# Refining a minibinder against a DUF6950 protein

The target is a DUF6950 domain-containing protein, and the sequence shown may be one domain of it. The site spans strands, loops and helices, with aromatic and aliphatic side chains among charged ones.

Target sequence: MAELRMTELLSAFLDEYRIRPWNPGVDVDCCLFLAEWAMVIGHPDPAAHLRGTYSDEAGFREIIIQAGGAVAIVEGCTATINAKRVQQPAPGDIGVIGSPTNIFRQFGAIFDGERWLVRYENSIGPLAATSLAIWRL

Starting minibinder, 69 residues: MSILSSVKIITFTYPSEKGIKTVRVYKYRTIDDNGDVTDDIKIDWDDDDDDDDDAFFLLLRLIRDPFDQ

Structure prediction before any mutation:
Amino acid sequence: MAELRMTELLSAFLDEYRIRPWNPGVDVDCCLFLAEWAMVIGHPDPAAHLRGTYSDEAGFREIIIQAGGAVAIVEGCTATINAKRVQQPAPGDIGVIGSPTNIFRQFGAIFDGERWLVRYENSIGPLAATSLAIWRL
Amino acid sequence: MSILSSVKIITFTYPSEKGIKTVRVYKYRTIDDNGDVTDDIKIDWDDDDDDDDDAFFLLLRLIRDPFDQ
């Protein structure tokens, strides 16, 4: 996919996704954000196994605990679509950013070409943090 | 080159199992040679141990659009 087309596709996705209400475990939260983007690109749903298994922050916290962190969760998702790990981000890549040691301070993010973008409860916005893992969709 | 044009700091305190903790959210703006403005956010946690706290979810709920002035 051409980089210009990727950037335009991402911009359209972000505009549509940011107005959706927060709905954890269904379609709008800080991790399912990445899965929705993967589907826009053309992949099958990498998070199908997670949908409906939690419905709030406490439920998601349990998923993080059982997996041992957000990197493990996203690795399980990306494996279902054969997305490969990369060392440097490009526009449209997904990743996990945050603390390498505190599993409750790790965030799913999409790289827009300049910054990592995170889905917050009421917005999509940047977050400057250490890249823990990056995948090319 | 980009230069820092402003910094906004939002400080939260929250209870945890180990007592009251602090988190700082830095919103900063840079301007590049073309005059293009970029906003970013950095979070500075009180500590980075295996503490079980609610600050993560609180910040996700309370952070409004970071590009709003």

Each mutant is built on and compared with the parent sequence, the best design so far. Residues belong to the binder unless marked as the target's. All structures and changes in binding are predictions, not measurements.

## 1. I41L

Predicted binding is essentially unchanged by I41L. The substitution moves a side-chain branch in the third strand, but neither version has a reliable placement on the target, so contacts cannot be compared. The starting design remains the parent sequence.

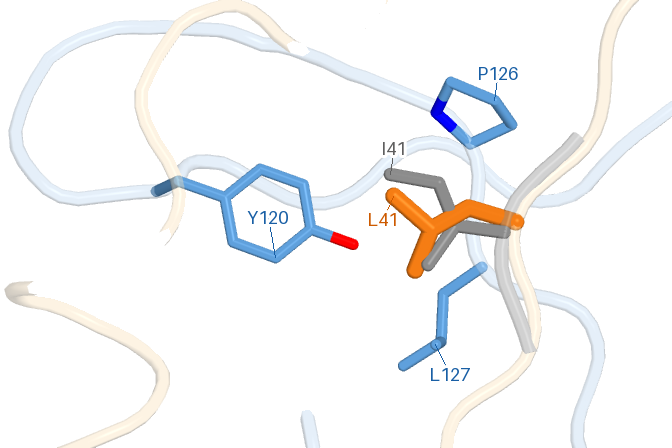
I41L with target Y120, P126 and L127, showing the old side chain in gray, the new in orange and the target's residues in blue. Each close-up shows one of several predicted models, with close polar atoms joined by dashes; the description keeps to bonds found in a majority of the models.

## 2. D40E+D48T

D40E+D48T ranks worse and is dropped. It lengthens an acidic side chain in the third strand and removes a loop charge. With no dependable model of either complex, the cause stays open.

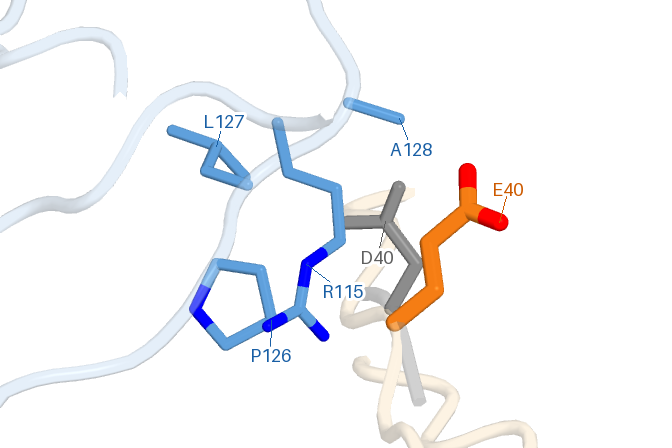
D40E with target R115, P126, L127 and A128.

## 3. I41F+W45D

I41F+W45D reduces predicted binding and is discarded. Again there are no trustworthy contacts to read. Trading a large aromatic for aspartate might destabilize the third strand, but the bulkier F41 could also be responsible.

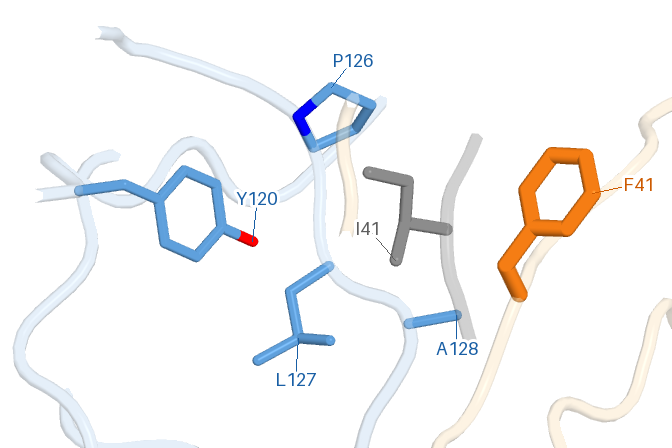
I41F with target Y120, P126, L127 and A128.

## 4. D65A

With D65A, the ranking stays about level. Replacing this loop carboxylate with a methyl group leaves the binder's placement uncertain, and the parent sequence stands.

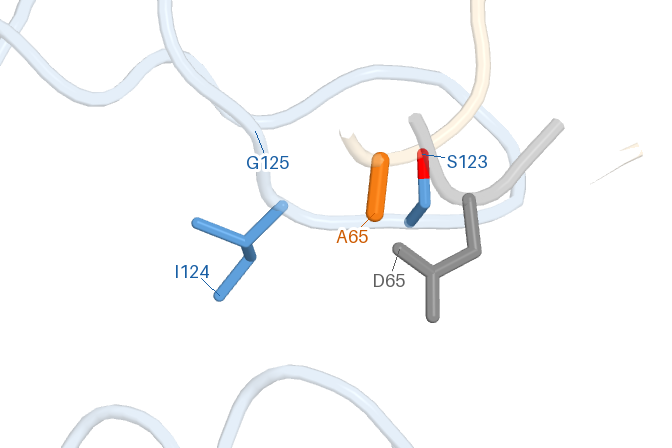
D65A with target S123, I124 and G125.

## 5. I41L+D68E

I41L+D68E improves predicted binding and becomes the parent sequence. A credible complex now appears: L41 rests against target P126 and L127, and its backbone hydrogen-bonds to that of target A128. Loop residue E68 only grazes target N122.

Since I41L alone makes little difference, D68E seems to matter, by itself or together with L41, although its slight contact does not explain why.

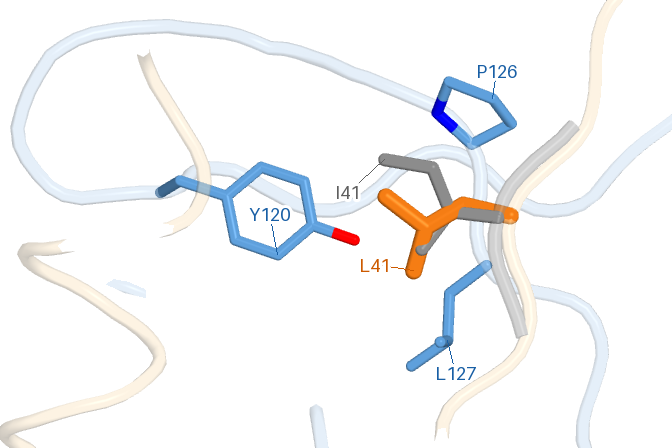
I41L with target Y120, P126 and L127.

## 6. D53P

D53P ranks better and is kept. In the binder's helix, D53 only brushes target R61 and F104, whereas P53 sits against both. Elsewhere, I43 meets target F107, and the backbones of D48 and D50 gain hydrogen bonds to target N102 and R105, respectively, while D48 loses one to target S99.

Proline plausibly steadies the beginning of the helix while offering a nonpolar ring to the target's phenylalanine.

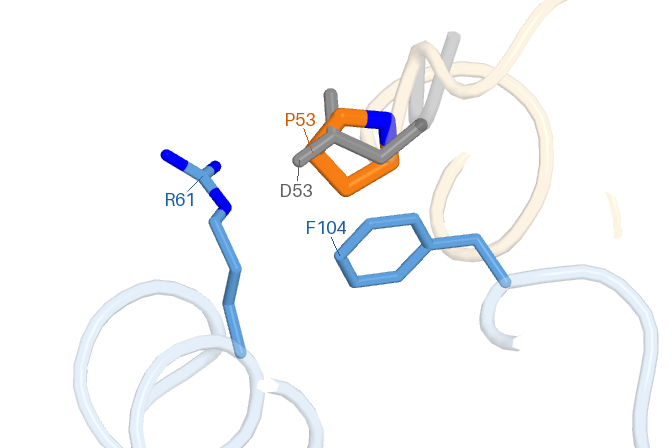
D53P with target R61 and F104.

## 7. D65N

Predicted binding improves with D65N, which joins the parent sequence. The loop aspartate scarcely reaches target S123, but asparagine hydrogen-bonds to the backbone of target I124 and lies against target G125. Its amide can donate a hydrogen bond, which aspartate and alanine side chains cannot, and this may explain the gain.

Farther away, D40 gains hydrogen bonds to the target backbone at L127 and A128, and Y28 meets target A128. D48 and D50 lose bonds to target R105, and F57 leaves target R61.

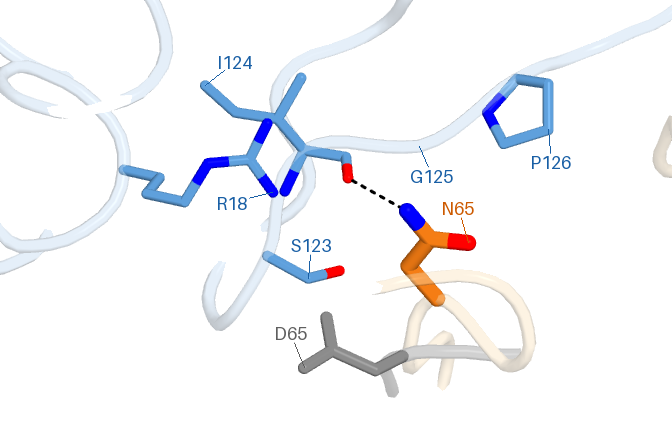
D65N with target R18, S123, I124, G125 and P126.

## 8. D54Y

D54Y leaves predicted binding about the same and is not retained. Helix residue D54 forms a salt bridge with target R61, while tyrosine finds no lasting partner. The bond from N65 to target I124 also disappears. Neither interaction therefore seems indispensable, a reason to be cautious about crediting one bond for the effect of D65N.

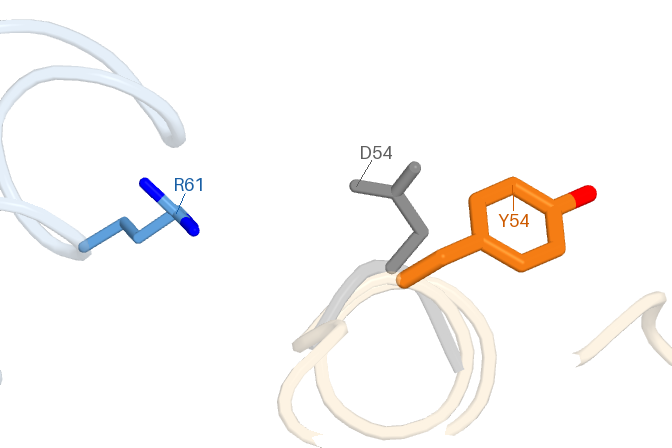
D54Y with target R61.

## 9. D36K+D48E

The mutant D36K+D48E ranks better, and both substitutions carry forward. In the third strand, D36 has no stable target contact, whereas K36 forms a salt bridge with target E114. E48 keeps the backbone bond to target N102 but gives up aspartate's hydrogen bonds to target S99 and T101.

W45 also meets target F107, D50 and F57 recover their lost contacts, and Y28 leaves target A128. Charge pairing is a plausible contributor, but the two substitutions cannot be separated.

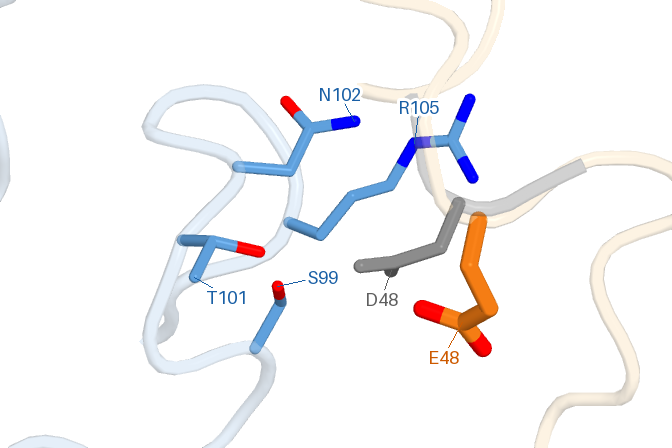
D48E with target S99, T101, N102 and R105.

## 10. L41A+F56V

Predicted binding is greatly reduced by L41A+F56V, so the parent sequence stays. A41 keeps the backbone bond to target A128 but no longer reaches target P126. In the helix, V56 still touches target F104 and F107 and adds target R105.

Although L60 gains target Y120, D40 loses contacts with target L127 and A128, and W45 leaves target F107. Shrinking two hydrophobic side chains probably leaves the interface poorly filled, though either could dominate.

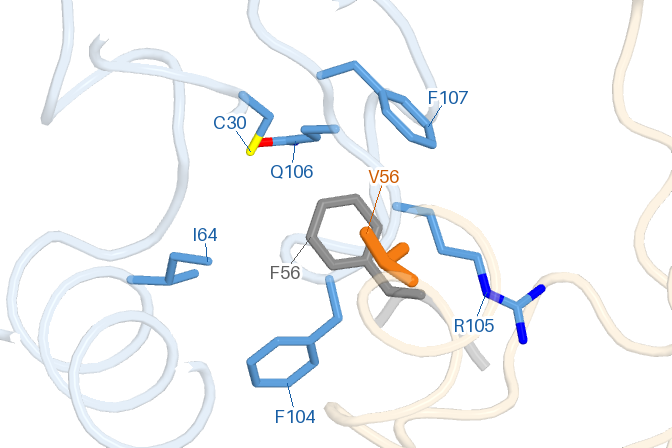
F56V with target C30, I64, F104, R105, Q106 and F107.

## 11. Y28I+I63V

Y28I+I63V improves predicted binding and is adopted. In the second strand, Y28 has no persistent target contact, and I28 just skims target A128. Loop residue V63, like isoleucine, leans on target Y120 and bonds through its backbone to target S123.

L60 now also reaches target Y120. Smaller side chains may let the binder settle more snugly, but these modest contact changes single out neither substitution.

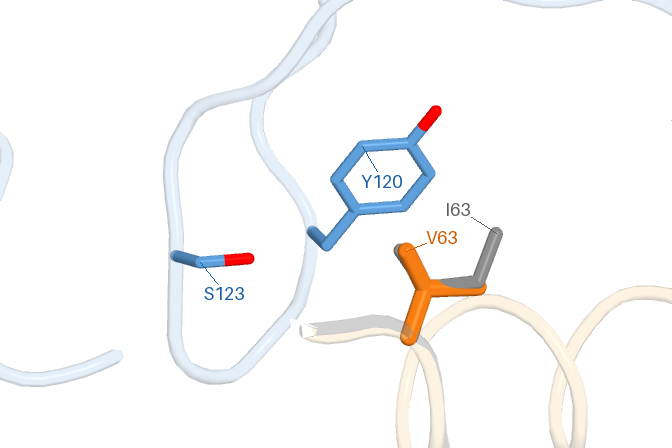
I63V with target Y120 and S123.

## 12. K36N+R64Y

K36N+R64Y ranks about level with the parent sequence and is set aside. N36 loses lysine's contact with target E114, and Y64 trades arginine's packing against target N122 for a glancing touch on target S123. Packing of L60 against target Y120 and of N65 against target I124 also lapses. Neither positive charge appears essential, unless the substitutions offset each other.

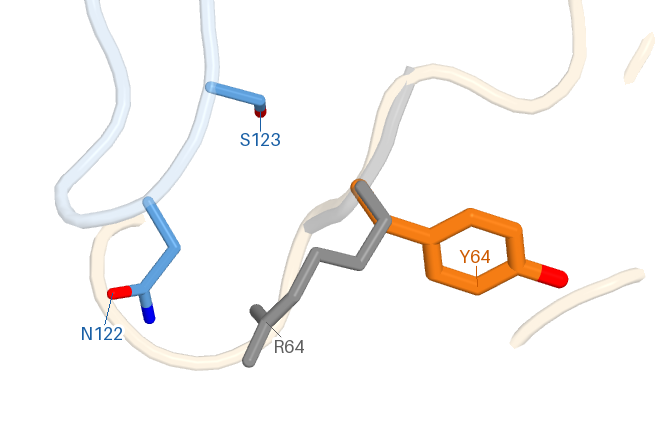
R64Y with target N122 and S123.

## 13. L41R+N65H

L41R+N65H reduces predicted binding and is rejected. R41 preserves leucine's contacts with target P126 and A128. H65, however, loses asparagine's hold on target S123, I124 and G125 and merely grazes target N122. Binder R61 loses its backbone bond to target N122, and F67 leaves target P126.

The losses point toward a disturbed loop around position 65, although a charge at 41 may carry its own cost.

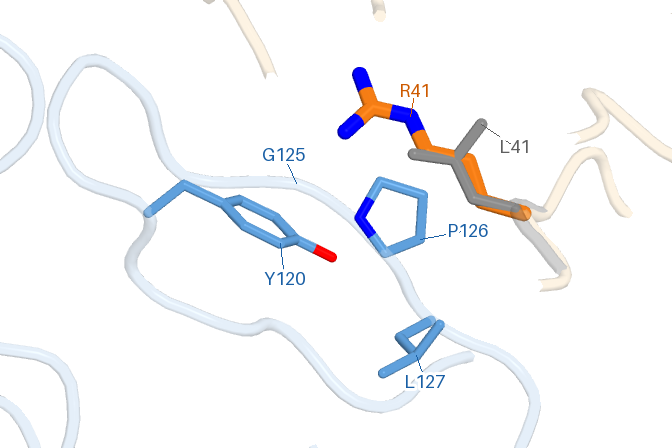
L41R with target Y120, G125, P126 and L127.

## 14. I3K+L41I

I3K+L41I ranks far worse and is not kept. Position 3, in the first strand, has no regular target contact before or after. I41 keeps leucine's contacts and adds target L127. Meanwhile, K36 parts from target E114, and D40 from target R115 and L127. Contacts at the substituted positions do not explain so large a drop.

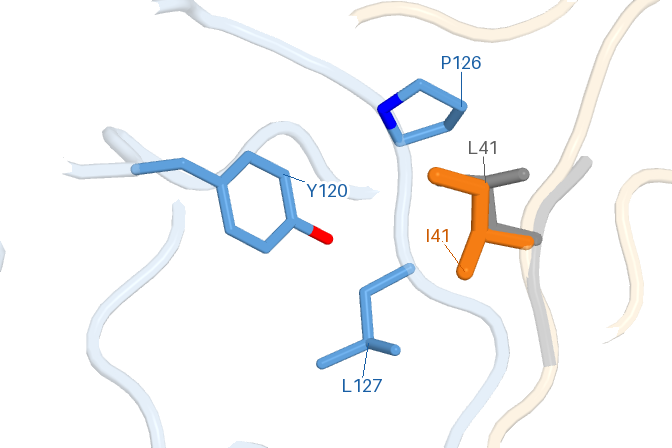
L41I with target Y120, P126 and L127.

## 15. L60K+V63W

With L60K+V63W, predicted binding is sharply reduced, and the parent sequence stands. Helix residue L60 nestles among target C30, F107 and Y120 and shares a backbone hydrogen bond with target E121. K60 only lies against that glutamate. W63 loses valine's contacts with target Y120 and S123 and hardly reaches target N122.

D51 gains contacts with target R61 and F104, but Y14, I43 and P53 lose contacts. The hydrophobic patch probably tolerates the charge, the extra bulk or both poorly.

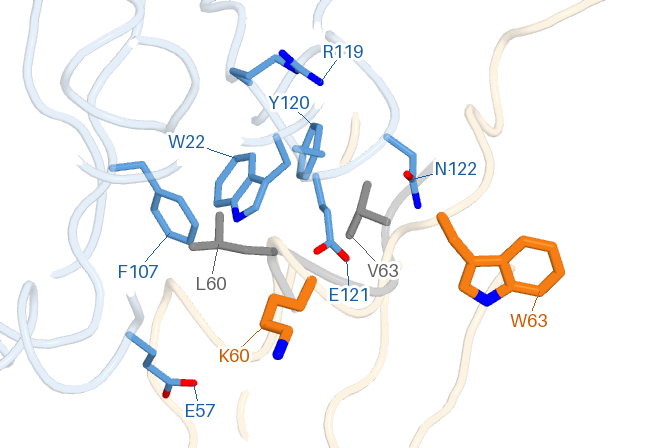
L60K+V63W with target W22, E57, F107, R119, Y120, E121 and N122.

## 16. L41I

On its own, L41I leaves predicted binding virtually unchanged, and leucine stays. Isoleucine maintains the contacts with target P126 and A128 and adds target L127.

This implicates I3K in the large loss in mutant 14, alone or in combination. Lysine there may disturb the binder's own fold, weakening the modelled interface indirectly.

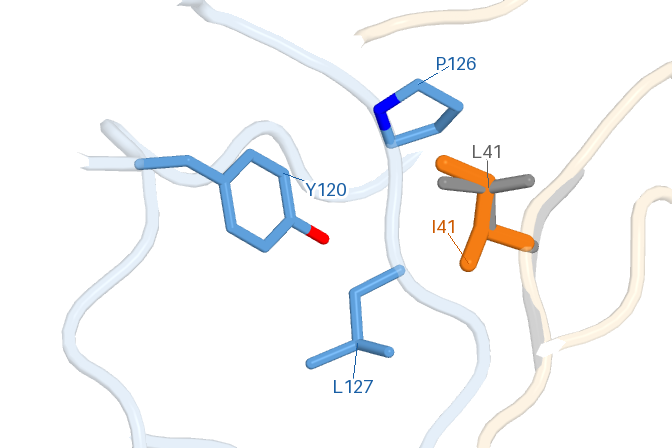
L41I with target Y120, P126 and L127.

## 17. V7E+D51N

V7E+D51N ranks much like the parent sequence and is not adopted. Position 7, in the first strand, has no sustained target contact in either form, and loop residue 51 only skims target N102 and F104 as either acid or amide. Both seem peripheral.

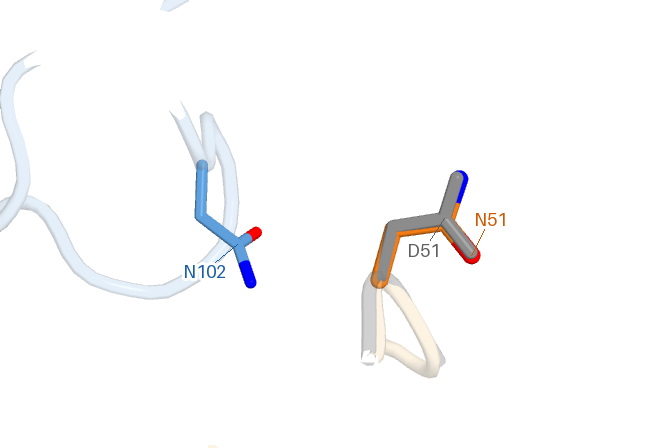
D51N with target N102.

## What the target wants from a binder

The best design is mutant 11, which ranks far better than the start and has a confidently predicted interface. It carries Y28I+D36K+I41L+D48E+D53P+I63V+D65N+D68E.

Final sequence: MSILSSVKIITFTYPSEKGIKTVRVYKIRTIDDNGKVTDDLKIDWDDEDDDDPDAFFLLLRLVRNPFEQ

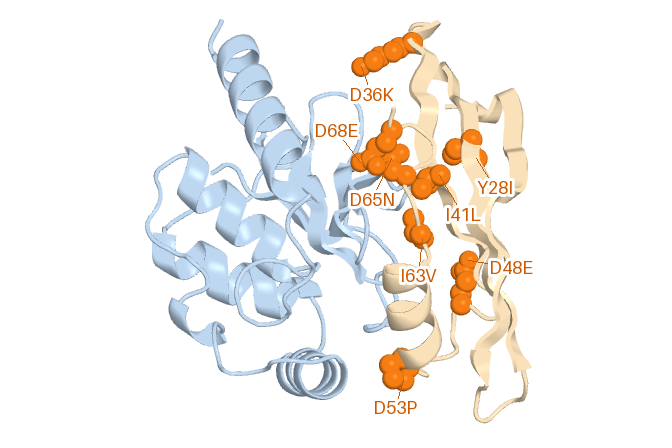
The final complex, with the target in pale blue, the binder in pale orange and side chains that differ from the start as orange spheres.

The predictions favor a hydrophobic center, with I43, W45, F56, L59 and L60 gathered around target F107, and L60 and a compact V63 against target Y120. Proline at 53 suits target R61 and F104. Position 41 accepts leucine or isoleucine, covering target P126 while its backbone pairs with target A128.

Around that center, they favor short polar side chains that reach the target's backbone: D40 at target L127 and A128, and N65 at target I124. The charge pairs made by K36 and D54 appear more negotiable.

They disfavor shrinking 41 and 56 together, combining charge at 60 with bulk at 63, and pairing arginine at 41 with histidine at 65. They also suggest keeping position 3 hydrophobic, even though it makes no lasting contact with the target.